# Interface variants of a nanobody modelled against a bacterial HIT domain-containing protein

The starting design was a nanobody (VHH) that sat mainly against the loops of its target, a bacterial HIT domain-containing protein.

Target sequence: MDCIFCKIIANEIPSTKVFDSERLIVIEDISAQAPTHLLVIPKKHYDSILDCDDDLFMTEAIAAARELSKKYKVDEKGFRLVINTNEEGGQTVFHLHMHIIGGRQLTGQMG

Starting nanobody: QVQLVETGGGLVQPGGSLRLSCAASGFTKPALLEGWARQVPGKGLEWVSYILLNGYTRYQSSVKGRFTISRDNAKSTVYLQMNSLKPEDTAVYYCARLDSELTSDGRIEYSQYWGQGTQVTVSS

Co-folded model of the target and the binder:
């Protein structure tokens, strides 16, 4: 399998794992776009949110994001959750992942 | 042709030091990630240390404070300084590199490269 996130889950590629459960992991993005940039990744491979048939993934992903926002101290000043879907949505890795972005002023423009 | 070549392994007594070098050739872009993994006898492959494009370094907990990774971009070489070596550090050490490339269809493709390995043996 040539999916980077599947390789990370299998420990074939190193990562900084900040949360690990049966259903998902959260890692630091190695090409961070903000002082806090985390990726919430299901352990099962789905190409995008359109393919994810596990409703509990999003429940657990949101819970993890709330907990991690406090750990990374972006809960009071703010953060953004982003799921990019397909080419025009800006998805560049086709394994479902949710970004947690914070730690600096983000613009209000979308896209 | 791209190539990673490790040097610096050997036999050393407990408490000793070794410096591993990984010379990279043939690569046209900076690596997304460069580092070291080791194959410990009786165990699987485990990551030891790596350095990111932005200069951040990471270490496995068992080597933190004893090992130091560094990079000399002018020589295209990554080093692992290993101090206070213990028998459990005995392993084949592999240099590893991860590259990425944005393709014309907007996807990111990753390529992983490995050296051939260098033996480190820590024994009385």
């Amino acid at each position: 399998m040539d999916c980077i996130f599947c390789k990370i889950i299998a420990n074939e590629i190193p990562s900084t794992k900040v949360f690990d459960s049966e259903r998902l992991i959260v890692i630091e993005d190695i090409s961070a776009q903000a002082p806090t940039h985390l990726l919430v990744i299901p352990k099962k491979h789905y190409d995008s949110i359109l393919d994810c048939d596990d409703d509990l993934f999003m429940t657990e992903a949101i819970a993890a994001a709330r907990e991690l926002s406090k750990k990374y101290k972006v809960d009071e000043k703010g953060f953004r959750l982003v799921i990019n879907t397909n080419e025009e949505g800006g998805q560049t890795v086709f394994h479902l992942h949710m970004h947690i972005i914070g730690g600096r002023q983000l613009t209000g423009q979308m896209g | 042709q791209v190539q990673l070549v490790e040097t610096g392994g050997g036999l050393v007594q407990p408490g000793g030091s070794l410096r591993l070098s990984c010379a990279a050739s043939g690569f046209t872009k900076p690596a997304l990630l460069e580092g070291w993994a080791r194959q410990v006898p009786g165990k699987g492959l485990e990551w030891v240390s790596y350095i990111l494009l932005n200069g951040y370094t990471r270490y496995q907990s068992s080597v933190k404070g004893r090992f130091t990774i560094s990079r000399d971009n002018a020589k295209s070489t990554v080093y692992l300084q290993m101090n206070s070596l213990k028998p459990e550090d005995t392993a084949v050490y592999y240099c590893a590199r991860l590259d990425s490339e944005l393709t014309s269809d907007g996807r990111i493709e990753y390529s992983q490269y490995w050296g051939q390995g260098t033996q480190v043996t820590v024994s009385s």

Numbering runs sequentially along each chain. The nanobody's Leu33 (CDR1), Trp47 (framework) and Tyr50 (CDR2) gathered around target Pro14, while Leu32 and Leu52 rested on target Ile30. Tyr50 and Arg58 hydrogen-bonded to target Thr16, and Arg58 formed a salt bridge with target Glu28. CDR3 covered the target's helical Ile4 and loop residues Glu12, Ile13, Thr92 and Phe94.

All structures and changes in binding were computed, not measured. Each trial mutated the current lead, initially the starting nanobody.

Trial 1. The mutation p.Ile108Gln replaced a CDR3 residue that lay against target Thr92 and shared a backbone hydrogen bond with it. It was predicted to be advantageous, and the variant became the current lead. Glutamine kept both contacts, and nanobody Leu102 now reached Thr92, which may explain the gain.

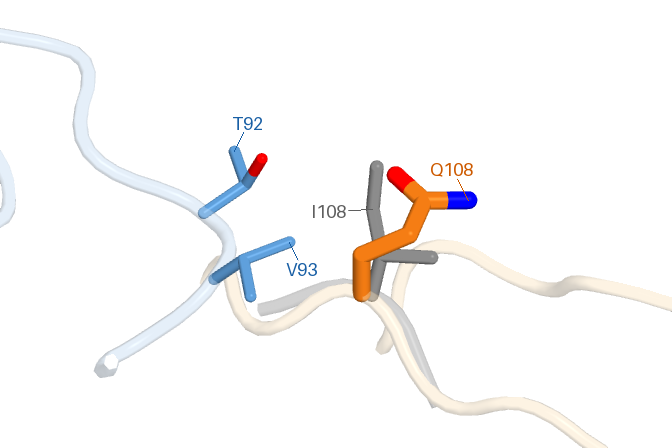
The site of p.Ile108Gln, with the old side chain gray, the new one orange, and target Thr92 and Val93 blue. Here and below, any dashes link polar atoms that lie close in one sampled model; the text goes by what most predictions agree on, which may be fewer bonds.

Trial 2. With p.Gln108Asn, the side chain resting on target Thr92 lost one methylene group. This was predicted to be severely damaging. Asparagine kept the backbone bond but exchanged packing for another hydrogen bond, and the pose shifted, suggesting that it could not cover Thr92 adequately.

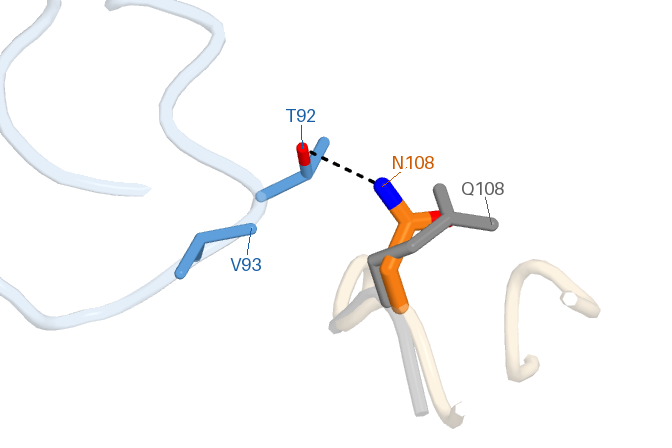
The mutation p.Gln108Asn beside target Thr92 and Val93.

Trial 3. The pair p.Tyr56Lys + p.Tyr110Phe altered a CDR2 residue without lasting target contact and a CDR3 ring touching target Ile4. Predicted to be advantageous, both entered the current lead. Phe110 reached target Val93 as well as Ile4, Gln108 gained a hydrogen bond to target Thr92, and Lys56 found no stable partner. The contacts pointed to CDR3, although neither mutation was tested alone.

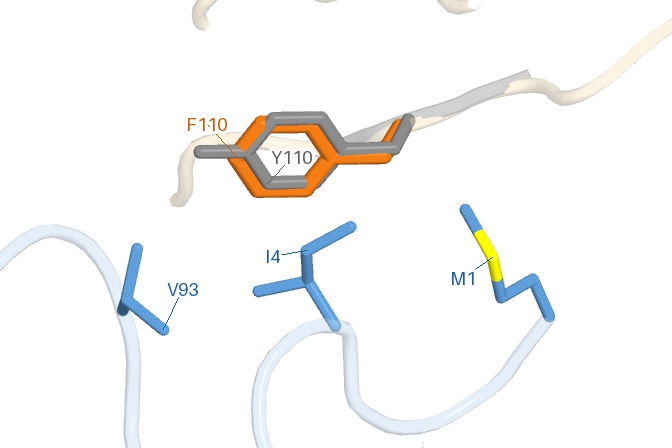
The mutation p.Tyr110Phe with target Met1, Ile4 and Val93.

Trial 4. In p.Leu33Asn + p.Leu52Ile, the leucines against target Pro14 and Ile30, respectively, were replaced. The combination was predicted to be highly damaging, and the nanobody could not be placed reliably. A polar amide beside proline or altered branching beside isoleucine could have been responsible.

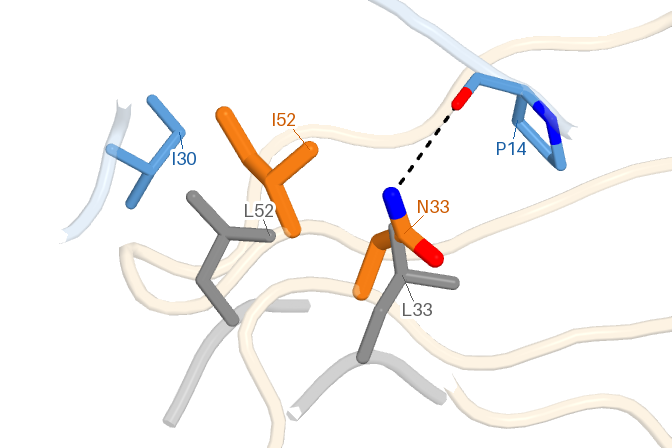
The pair p.Leu33Asn + p.Leu52Ile with target Pro14 and Ile30.

Trial 5. The mutation p.Tyr50Thr removed a ring that, in the current lead, covered target Pro14 and Ser15 and made hydrogen bonds to Thr16, including its backbone. It was predicted to be severely damaging. No dependable pose emerged; threonine retains a hydroxyl but probably lacked the reach to use it here.

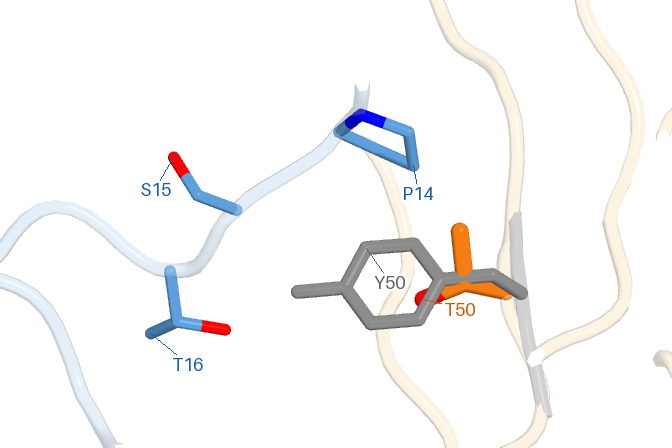
The p.Tyr50Thr variant overlaid on the earlier pose, with target Pro14, Ser15 and Thr16.

Trial 6. All three CDRs changed in p.Leu32Trp + p.Arg58Asn + p.Leu102Asp. On the target, Leu32 had touched Ile30, Arg58 had engaged Thr16 and Glu28, and Leu102 had met Thr92. The set was predicted to be strongly damaging. Without a reliable pose, the effects of added bulk, a removed positive charge and a new carboxylate remained unresolved.

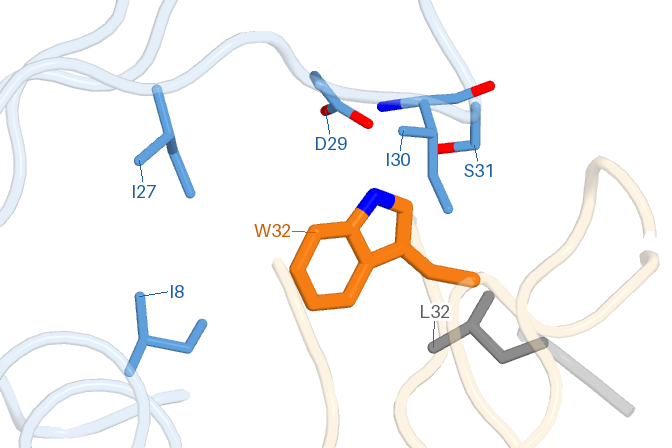
The mutation p.Leu32Trp among target Ile8, Ile27, Asp29, Ile30 and Ser31.

Trial 7. The pair p.Phe110Met + p.Ser111Met replaced the ring on target Ile4 and Val93 and a neighbour with no consistent contact. Together they were predicted to be very damaging, leaving the pose uncertain. Flexible methionine may have substituted poorly for a rigid ring, though Met111 could also have contributed.

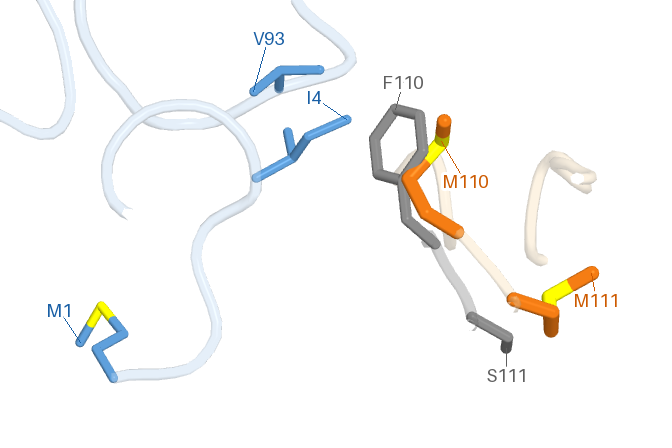
The pair p.Phe110Met + p.Ser111Met near target Met1, Ile4 and Val93.

Trial 8. Next, p.Tyr50Val + p.Arg107Ile changed the tyrosine spanning target Pro14 to Thr16 and the arginine lying against target Phe94. The effect was predicted to be severely damaging, with no trustworthy pose. Valine offers neither ring nor hydroxyl, a plausible cause that could not be separated from the loss of Arg107.

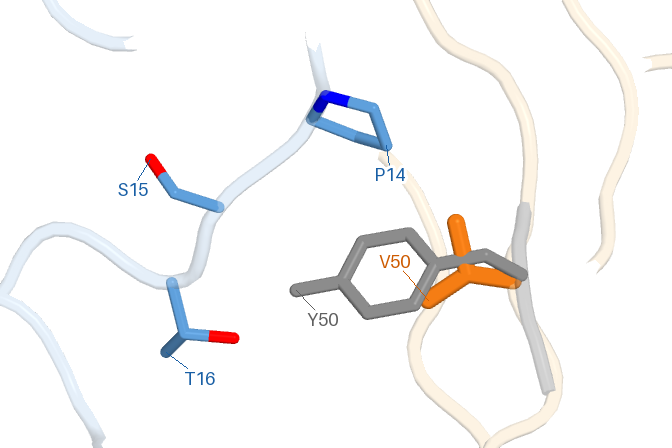
The mutation p.Tyr50Val superposed on the earlier pose, with target Pro14, Ser15 and Thr16.

Trial 9. The mutation p.Tyr50Asn substituted a small amide for the same tyrosine along target Pro14 to Thr16. It was predicted to be highly damaging, and the binding mode was unresolved. Hydrogen-bonding capacity without the ring's length and surface appeared insufficient.

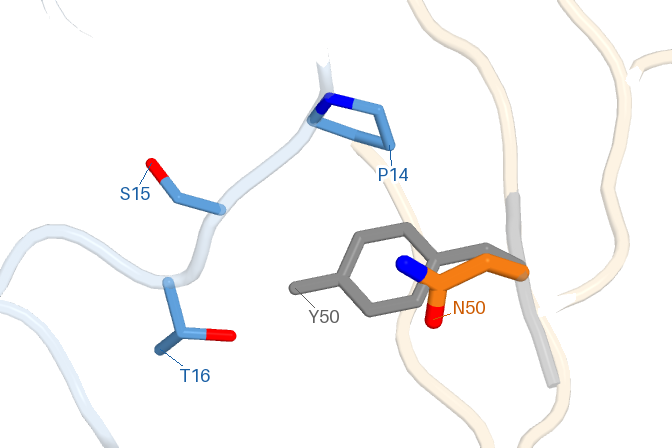
The p.Tyr50Asn variant overlaid on the earlier pose, with target Pro14, Ser15 and Thr16.

Trial 10. In p.Phe110Asp, a carboxylate replaced the ring contacting target Ile4 and Val93. The exchange was predicted to be strongly damaging. Asp110 retained only Ile4, while nanobody Leu98 lost Ile4 and Gln108 lost its additional hydrogen bond to target Thr92. A short, charged residue, costly to strip of water, probably suited this nonpolar patch poorly.

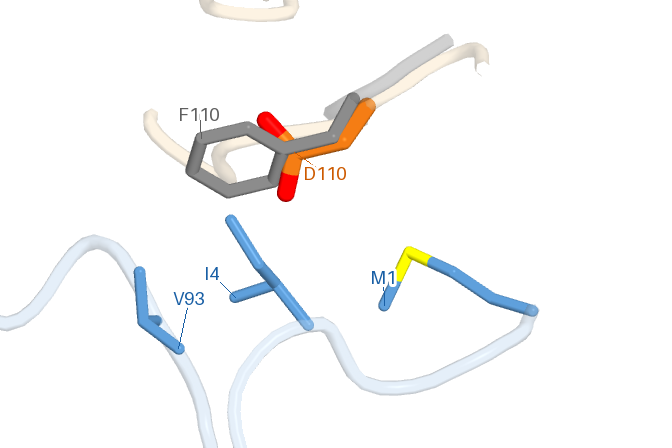
The mutation p.Phe110Asp with target Met1, Ile4 and Val93.

Trial 11. The mutation p.Leu52Thr put a smaller, more polar residue where leucine met target Ile30. It was predicted to be damaging, though less so than the preceding losses. Threonine still touched Ile30, so the contacts alone gave no explanation; it may have buried less nonpolar surface.

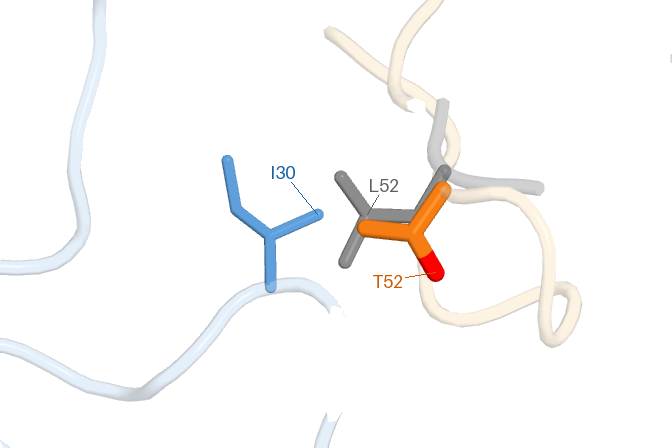
The mutation p.Leu52Thr beside target Ile30.

Trial 12. Both residues changed by p.Leu102Ser + p.Gln108Ile had rested on target Thr92, with Gln108 also hydrogen-bonding to it. The pair was predicted to be severely damaging and yielded no reliable pose. Reversing trial 1 probably cost something, and shortening residue 102 may have compounded it.

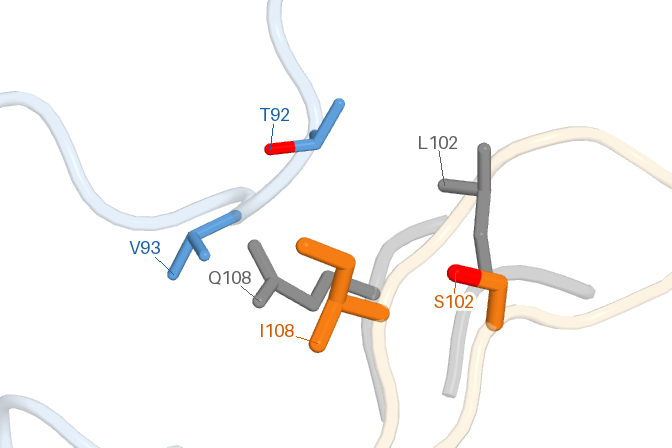
The pair p.Leu102Ser + p.Gln108Ile with target Thr92 and Val93.

Trial 13. The set p.Tyr50Met + p.Gly106Leu + p.Arg107Ile replaced the tyrosine along target Pro14 to Thr16, a glycine grazing target Gln91 and Thr92, and the arginine on target Phe94. It was predicted to be highly damaging, and placement became uncertain. Methionine presumably could not supply tyrosine's hydrogen bonds, although either CDR3 mutation might also have mattered.

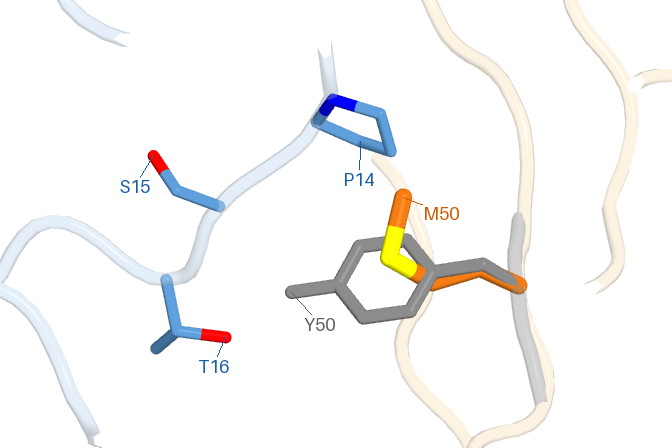
The mutation p.Tyr50Met superposed on the earlier pose, with target Pro14, Ser15 and Thr16.

Trial 14. With p.Tyr50Phe + p.Leu98Phe, the tyrosine bonded to target Thr16 lost its hydroxyl, and the side chain on target Ile4 and Ile13 grew. This was predicted to be strongly damaging. Phe50 kept its packing without the hydrogen bonds, and Phe98 exchanged Ile4 for target Pro14. Trp47 lost contact with target Ile13, while Gln108 and Gln112 each lost a hydrogen bond, to target Thr92 and Glu12 respectively. The missing hydroxyl, the added bulk or both may have been responsible.

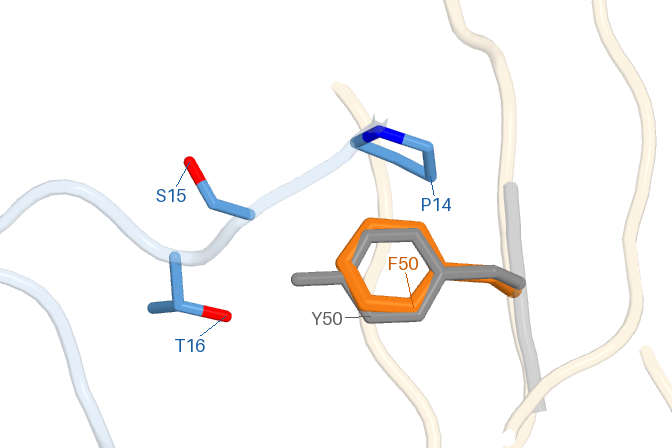
The mutation p.Tyr50Phe beside target Pro14, Ser15 and Thr16.

Trial 15. The set p.Gln108Leu + p.Phe110Tyr + p.Gln112Leu altered CDR3. On the target, Gln108 had engaged Thr92, Phe110 had covered Ile4 and Val93, and Gln112 had touched Ile13 and hydrogen-bonded to the Glu12 backbone. The combination was predicted to be advantageous and became the current lead. Leu108 kept the backbone bond and packing at Thr92, trading the other hydrogen bond for contact with Val93. Tyr110 added target Met1, while Leu112 only brushed the surface. Broader nonpolar contact may have outweighed the lost bonds, but no mutation could be credited individually.

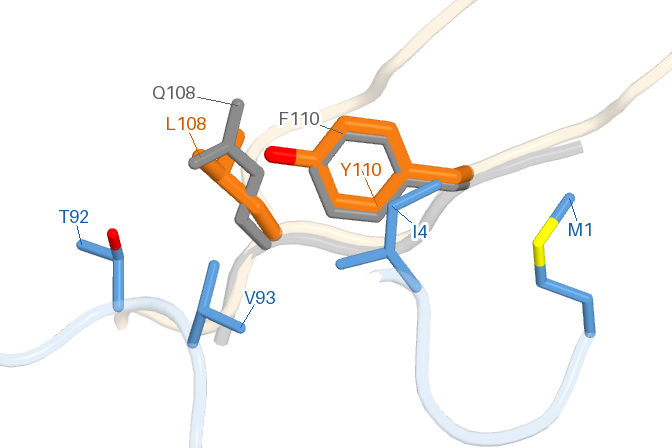
The mutations p.Gln108Leu + p.Phe110Tyr with target Met1, Ile4, Thr92 and Val93.

Trial 16. In p.Leu108Tyr + p.Leu112Val, one replaced leucine had lain on target Thr92 and Val93, and the other had skimmed target Met1, Glu12 and Ile13. The pair was predicted to be severely damaging. Val112 settled against Ile13, but Tyr108 lost Val93, hinting that its ring fitted less well, though neither effect was isolated.

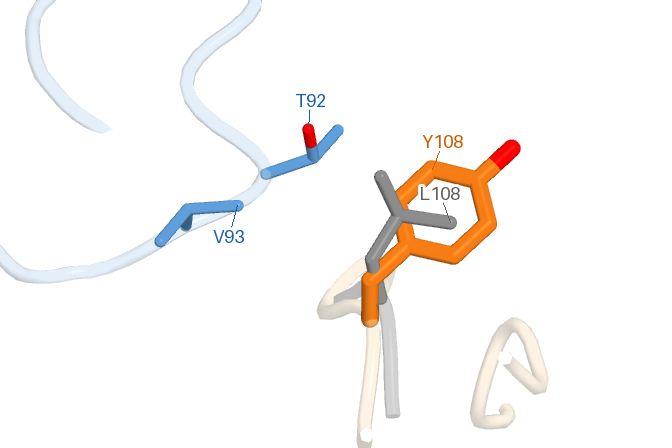
The mutation p.Leu108Tyr beside target Thr92 and Val93.

Trial 17. The mutation p.Tyr110Thr shortened the residue spanning target Met1, Ile4 and Val93. It was predicted to be highly damaging. Thr110 reached only Ile4, which nanobody Leu98 no longer touched, although Leu102 gained contact with target Thr92. As with aspartate, a small residue seemed unable to bridge the patch.

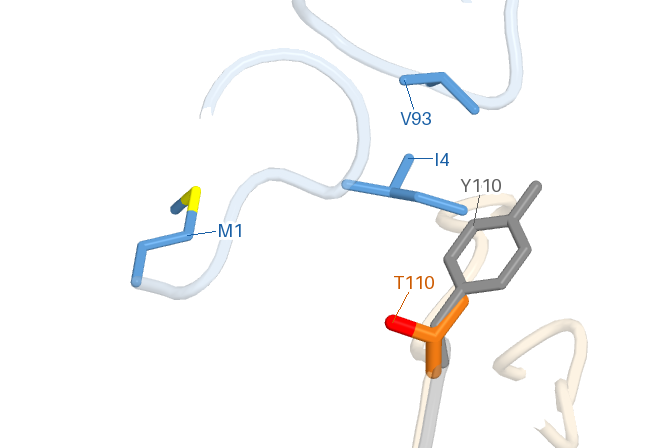
The mutation p.Tyr110Thr with target Met1, Ile4 and Val93.

The best design overall came from trial 15 and carried p.Tyr56Lys + p.Ile108Leu + p.Gln112Leu relative to the start, a combination predicted to be strongly advantageous. Its interface was modelled with confidence and included a salt bridge from Lys56 to target Glu28.

Final nanobody: QVQLVETGGGLVQPGGSLRLSCAASGFTKPALLEGWARQVPGKGLEWVSYILLNGKTRYQSSVKGRFTISRDNAKSTVYLQMNSLKPEDTAVYYCARLDSELTSDGRLEYSLYWGQGTQVTVSS

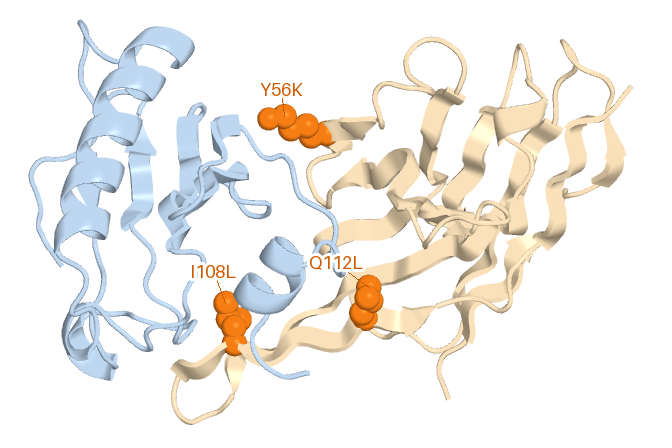
The final complex, with the target pale blue, the nanobody pale orange and side chains differing from the start as orange spheres.

Against this target, the predictions favored two aromatic anchors: Tyr50, packing on target Pro14 and Ser15 while bonding to Thr16, and tyrosine or phenylalanine at 110, spanning target Ile4 and Val93. At 108 they favored a backbone bond to target Thr92 combined with side-chain packing, supplied by glutamine or, in the best combination, leucine. That design also retained leucines at 32, 33, 52 and 98 against nonpolar target residues, Trp47 on target Pro14 and Arg107 on target Phe94, with positive charges at 56 and 58 facing target Glu28, although most of these were never varied alone. The predictions argued against small polar or charged replacements for the aromatic anchors, asparagine at 108 and, less strongly, threonine at 52.